Designing a minibinder against ribosomal protein eL33

The target is the large ribosomal subunit protein eL33 from the Asgard group, possibly just one domain of it. Every structure and binding outcome here is computed, and none comes from an experiment.

Target sequence: MSNNEVLKGRKGVVTSYRRGKHKQHTNQVLLKFNEIDSRSAASTLIGRRVQWTSPKGNGIQGKIVGLHGNNGVVRASFRRNLPGQAIGTGVKLK

Starting design: SKKEKILDEFIRDFAWDVRMLKLSVKYIKKLGKKYKKDLSSKEKLKALANAINIFLDNVEDIREDTEEFIEKMKQ

Predicted structure:
């Protein structure tokens, strides 16, 4: 059984919205997924697709591009900027 | 116009796909530098192979977005 099957649909939250240092179009978002609590466990998520769903049901797809800290937080880049108050809202692994 | 909107969306999506591709190359380089002293480790070789698979998945995204654009423009 692959980790992909275990992780599919795993719920997470947007923990902060970070602007890239380089250019404004390269914003990254910090995500924390349920039961992913170490840097080692989080590293298995790099490259995976994620989806944020608005309250209206509109989805924005992104990908996990890196790790943040040692407690399982990951950085993601989304195809479109998330709305201004996405912090605290849910995301799912695909 | 409908087709102008379809083109604008494709250009934005394509640019994002290219950014993801570039990041996947940086990740392969990072893991390569980190693990080059111990390439006999099965776990580290699997991690490098997985990084390459991430790159290939990003290539597939480009193909899919291009195919979708072509299909929408045929309407």
């Amino acid at each position: 059984m692959s980790n992909n099957e275990v992780l599919k649909g795993r719920k997470g939250v947007v923990t902060s919205y970070r602007r890239g240092k380089h250019k404004q179009h390269t914003n990254q978002v910090l995500l924390k997924f349920n039961e992913i609590d170490s840097r080692s466990a989080a590293s298995t998520l790099i490259g995976r697709r994620v989806q944020w769903t608005s309250p209206k049901g509109n989805g924005i797809q992104g990908k996990i591009v890196g790790l943040h800290g040692n407690n399982g937080v990951v950085r993601a880049s989304f195809r479109r900027n998330l709305p201004g108050q996405a912090i605290g809202t849910g995301v799912k692994l695909k | 116009s409908k087709k102008e909107k379809i083109l604008d969306e494709f250009i934005r999506d394509f640019a994002w796909d290219v950014r993801m591709l570039k990041l996947s190359v940086k990740y392969i380089k990072k893991l390569g530098k980190k693990y080059k002293k111990d390439l006999s480790s099965k776990e580290k070789l699997k991690a490098l192979a997985n990084a390459i698979n991430i790159f290939l998945d990003n290539v597939e995204d480009i193909r899919e977005d291009t195919e979708e654009f072509i299909e929408k423009m045929k309407q």

The 75-residue binder lays two helices against the target. On helix 1, W16 rests on target G62, K63 and S77 through R79, hydrogen bonding to S77 and the F78 backbone. Binder M20 and L23 cover target V65, and Y27 and I54 meet target I46. Binder D13, D17 and D65 form salt bridges with target R79, while D57 and D61 pair with target R49 and K63. Each design is compared with the reference, the best so far, initially this one.

What does D13W do on helix 1?

Prediction: The design binds much more weakly. Binder D13 forms a salt bridge with target R79, whereas with tryptophan the binder has no reliably modelled placement. Lost charge or added bulk could be responsible.

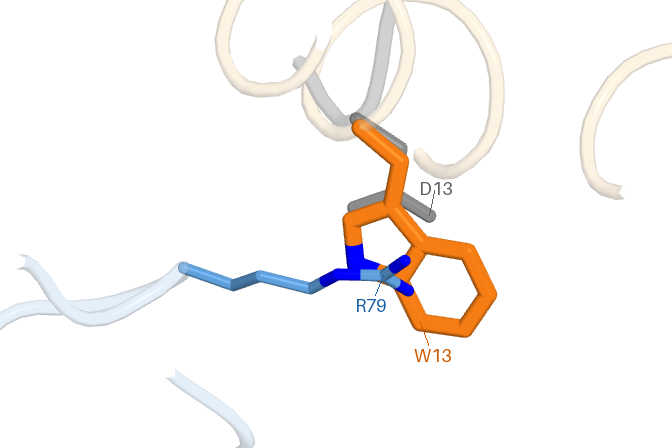
D13W beside target R79, with the old side chain gray, the new one orange and target residues blue. Dashes in these pictures mark polar contacts in a single prediction; a bond that most other predictions lack is treated as absent in the text.

How does D13E fare at the same position?

Prediction: It binds worse. Glutamate keeps the salt bridge to target R79, but binder D57 loses its bridges to target R49 and K63. Charge alone seems insufficient here, and the shorter aspartate may fit better.

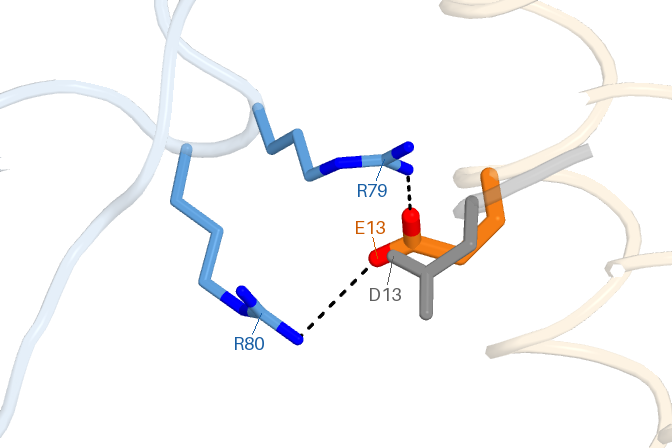
D13E with target R79 and R80.

What follows from R12H, one residue earlier?

Prediction: Binding is about the same. Binder R12 lies against target R80 despite their like charges. Histidine keeps the contact, removes that charge pairing and hydrogen bonds to the target's R79 backbone, all without net benefit.

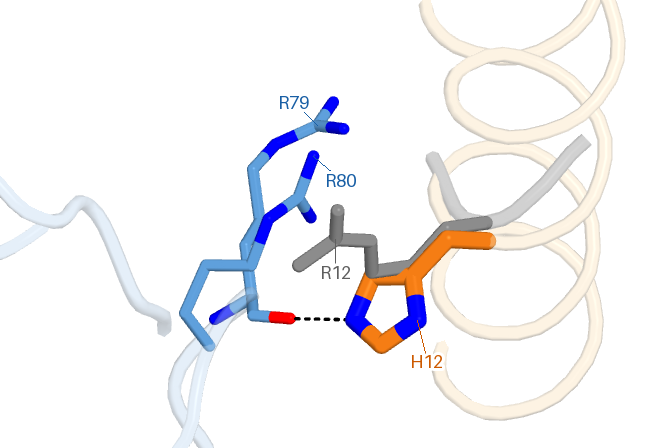
R12H with target R79 and R80.

Further along helix 1, what is the effect of Y27R?

Prediction: The design binds more tightly and becomes the reference. Arginine lies against target I46, as tyrosine does, and adds a hydrogen bond to the target's S43 backbone. Binder K30 also no longer sits near the like-charged target R39. Both changes may help, although binder M20 loses contact with target S77, and binder I54 with target I46.

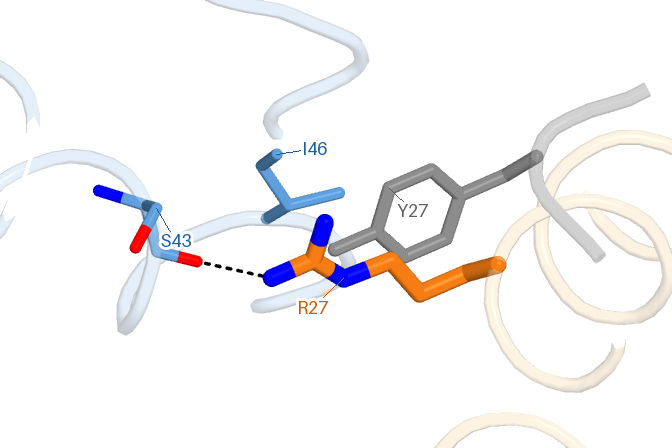
Y27R with target S43 and I46.

What happens with E71K, late in helix 2?

Prediction: This design binds better, so the swap is carried forward. Neither side chain touches the target steadily, and elsewhere binder D57 stops resting on target R49. The contacts do not explain the gain.

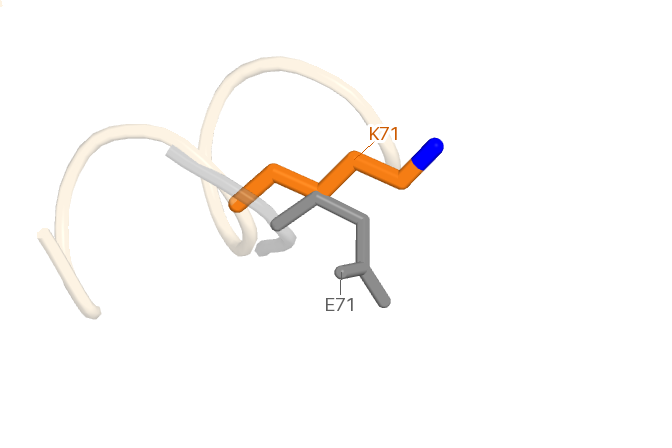
E71K, with no target residue close enough to draw.

How does the binder's loop respond to S40G?

Prediction: Binding is essentially unchanged. Glycine allows more backbone freedom, but neither it nor serine makes lasting contact with the target. S40 stays.

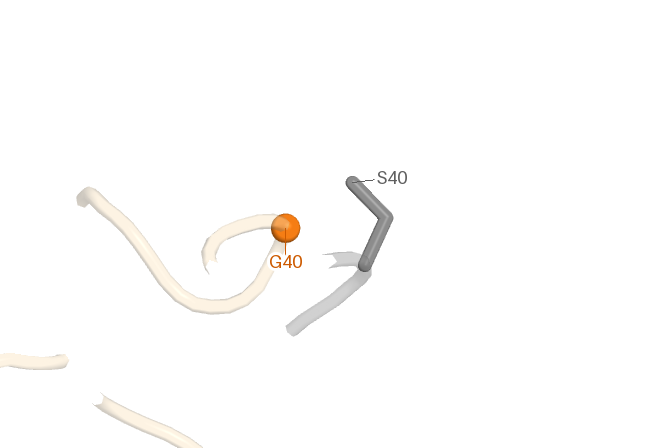
S40G, with no target residue within drawing range.

What comes of E64K on helix 2?

Prediction: The binder holds more tightly, and the reference now carries Y27R/E64K/E71K. Position 64 has no steady target contact before or after. An effect on the binder's own helix or charge balance is possible, but the contacts offer no explanation.

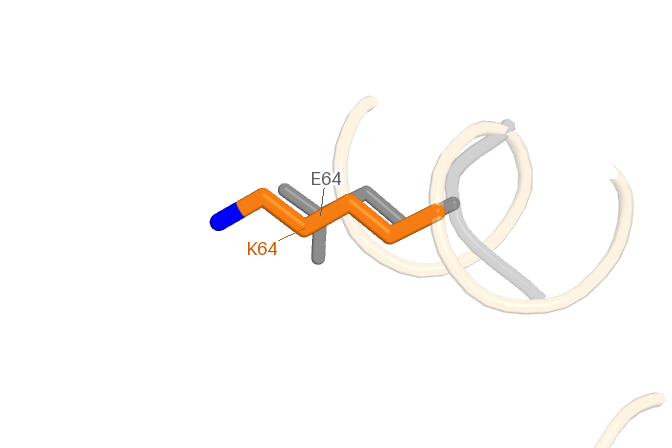
E64K, with no target residue near enough to show.

What does D61E do, one turn earlier?

Prediction: The design binds far worse. Binder D61 bridges target R49 and K63, while glutamate merely leans on R49. The binder shifts, gaining contacts with target T44, G47 and R48, but its M20 and L23 leave target V65 and its N58 loses the hydrogen bond to target K63. The extra methylene probably misplaces the charge.

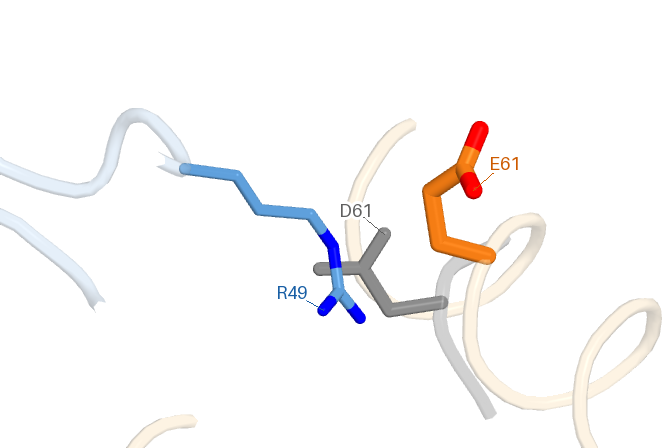
D61E and target R49, with the old binder laid onto the new pose.

How does N53E on the same helix compare?

Prediction: It binds about as well as the reference. Binder N53 has no steady partner, and glutamate only grazes target N4, so the added charge appears to find little use.

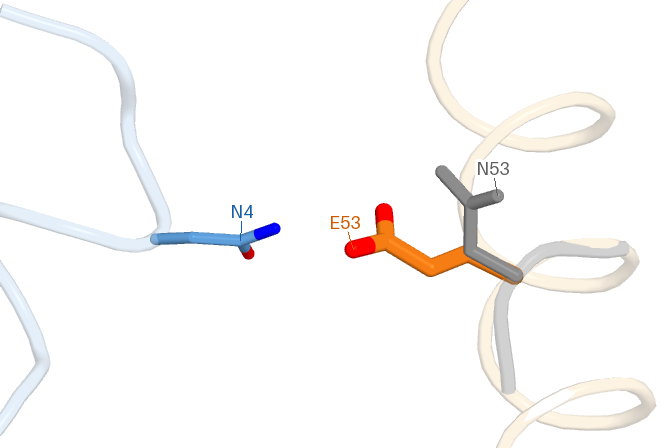
N53E with target N4.

What is the result of E68K?

Prediction: Binding stays much the same, and the swap is not kept. Neither residue contacts the target steadily. Trading glutamate for lysine on helix 2 is therefore not a general recipe for improvement.

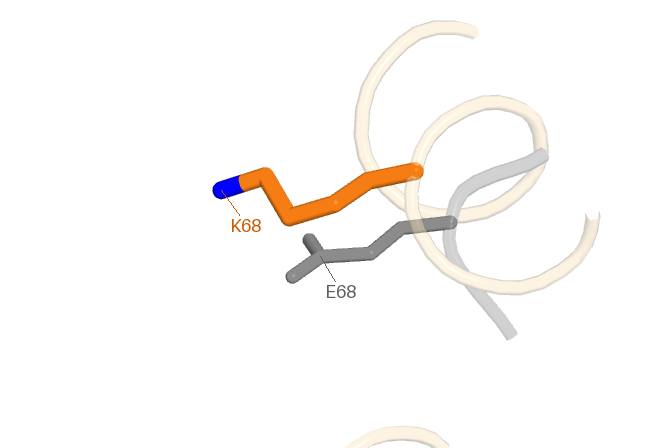
E68K, with no target residue close enough to appear.

Back on helix 1, what does R12Q do?

Prediction: There is no clear change in binding. Neutral glutamine rests on target R80, as arginine does. Together with the histidine result, this suggests that the like charges cost little.

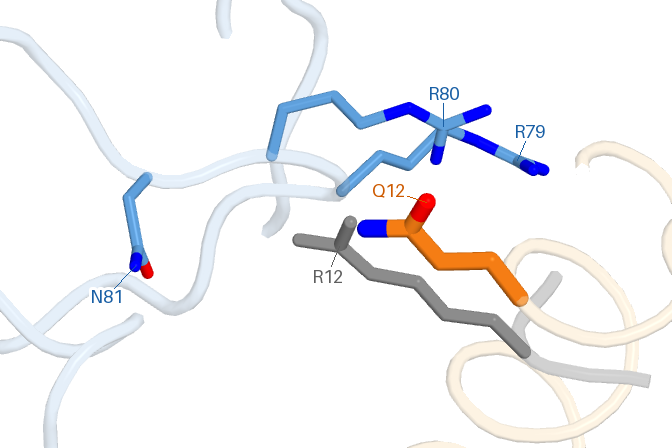
R12Q with target R79, R80 and N81.

How does N58D on helix 2 fare?

Prediction: Binding is much weaker. Binder N58 hydrogen bonds to target K63, and aspartate instead forms salt bridges with target R49 and K63. Binder S24 also gains a hydrogen bond to that lysine, but binder D61 loses its bridge to it and binder M20 leaves target V65. The new acid may compete with D61 and pull the interface out of register.

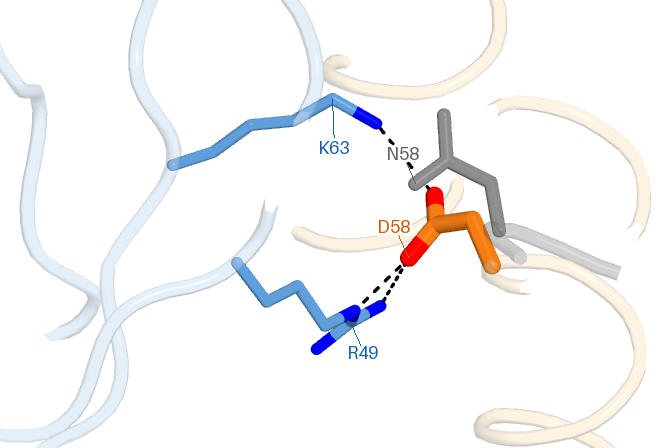
N58D and target R49 and K63, with the old binder laid onto the new pose.

What happens when helix 1 carries D17R?

Prediction: The design binds far more weakly. Binder D17 pairs with target R79, whereas arginine puts positive charge near target K63 and R79. A new hydrogen bond to target Q61 and renewed contact between binder M20 and target S77 apparently cannot offset trading attraction for repulsion.

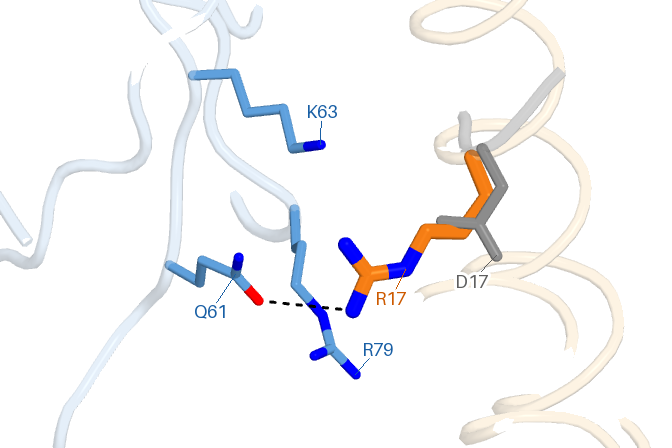
D17R with target Q61, K63 and R79.

What does the smaller side chain of D61S do?

Prediction: It binds much worse. Serine hardly reaches target R49 and replaces neither of aspartate's salt bridges, to target R49 and K63. As with glutamate, losing those pairings is the likely cost.

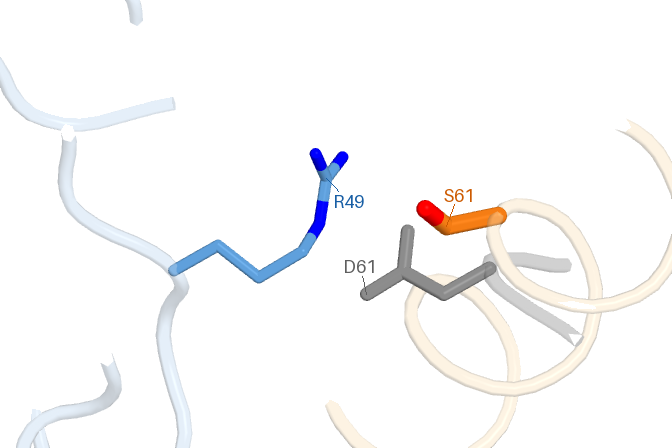
D61S and target R49, with the old binder laid onto the new pose.

And what about D61N?

Prediction: This design binds worse. Asparagine has aspartate's size without its charge, and touches target R49 with no salt bridge. The binder shifts toward target T44, G47 and R48, while its W16 loses hydrogen bonds to target S77 and F78, and its M20 leaves target V65. Shape alone seems unable to hold the pose.

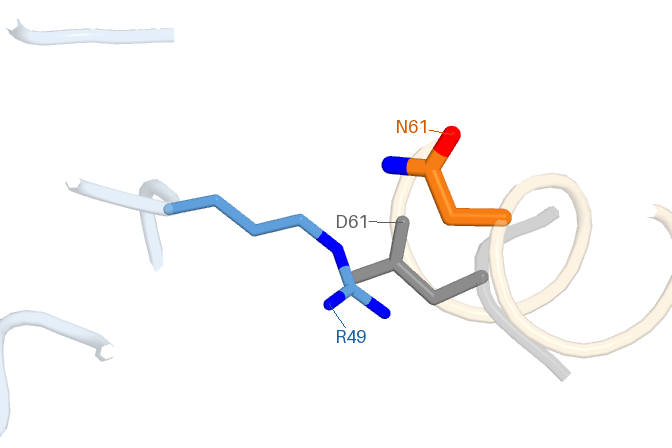
D61N and target R49, with the old binder laid onto the new pose.

How does an aromatic ring fare in D61Y?

Prediction: The design binds more weakly. Tyrosine lies against target R49 and K94 in place of the salt bridges. Binder D17 gains a bridge to target R49, and contacts form with target T44 and R48, but binder W16 leaves target S77 and binder M20 leaves target V65. Position 61 appears to need both aspartate's charge and its length.

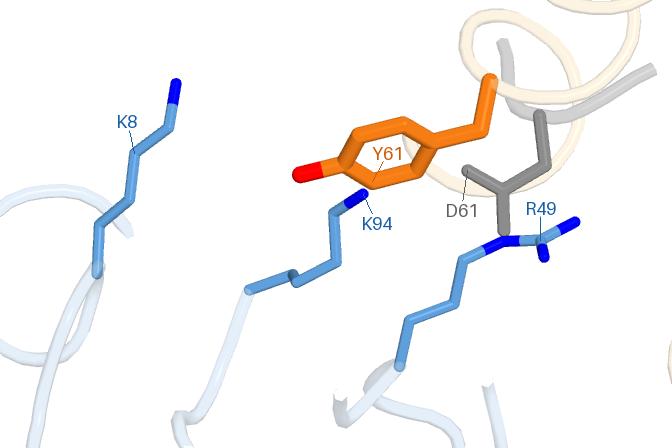
D61Y and target K8, R49 and K94, with the old binder laid onto the new pose.

What does D57Y do nearby?

Prediction: Binding is far worse. In this reference, binder D57 only brushes target R49, and tyrosine does the same. The contacts leave the drop unexplained, though losing negative charge near a basic patch could contribute.

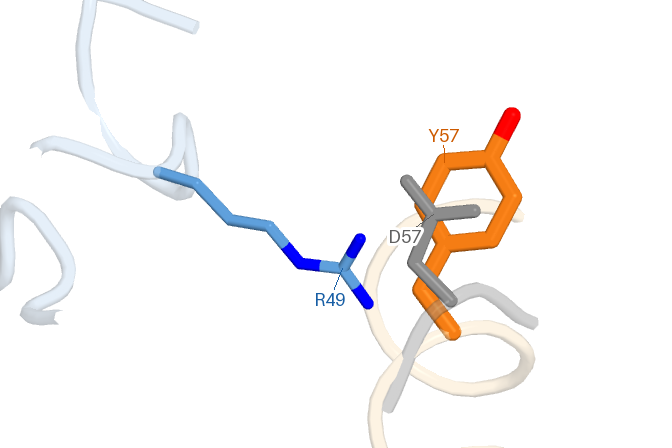
D57Y with target R49.

What is the effect of L23K on helix 1?

Prediction: The design binds about equally well. Lysine rests on target V65 as leucine does, probably through the hydrocarbon part of its side chain. L23 stays.

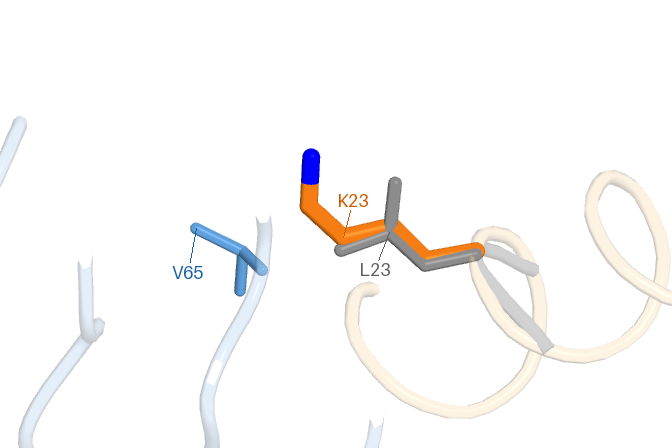
L23K with target V65.

The best design overall carries Y27R/E64K/E71K. It is predicted to bind much more tightly than the start, with a confidently modelled interface.

Final design: SKKEKILDEFIRDFAWDVRMLKLSVKRIKKLGKKYKKDLSSKEKLKALANAINIFLDNVEDIRKDTEEFIKKMKQ

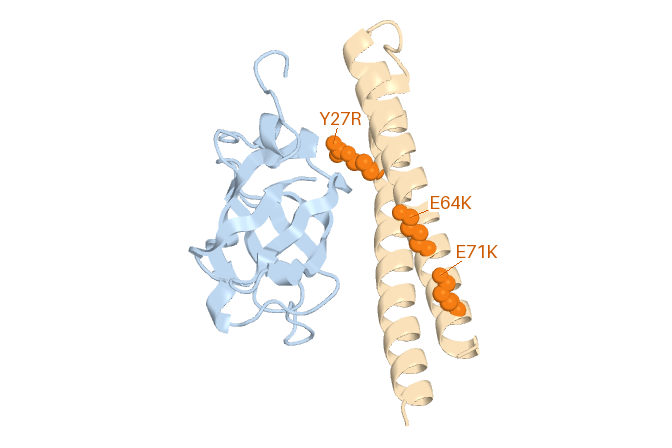
The final complex, with the target pale blue, the binder pale orange and side chains that differ from the start as orange spheres.

The predictions favor a binder that meets this target's basic residues with precisely placed acids. Binder D61 suits target R49 and K63, with neutral N58 hydrogen bonding to K63 alongside it and D57 retained nearby. Binder D13, D17 and D65 pair with target R79, and D13 also reaches target R80 in the final model.

The packing comes from binder W16 across target G62, K63 and S77 through R79, M20 and L23 on target V65, and I54 on target G47. Of these, only position 23 is varied, and it accepts lysine. Arginine is favored at binder position 27, against target I46, although its hydrogen bond to target S43 is absent from the final model. Lysines at binder positions 64 and 71 are favored for reasons the contacts do not reveal, and position 12 tolerates histidine or glutamine.

The predictions argue against replacing binder D13 or D61, even with glutamate, and against arginine at 17, aspartate at 58 or tyrosine at 57. A new salt bridge is worth little if it displaces the contacts already holding the binder in place.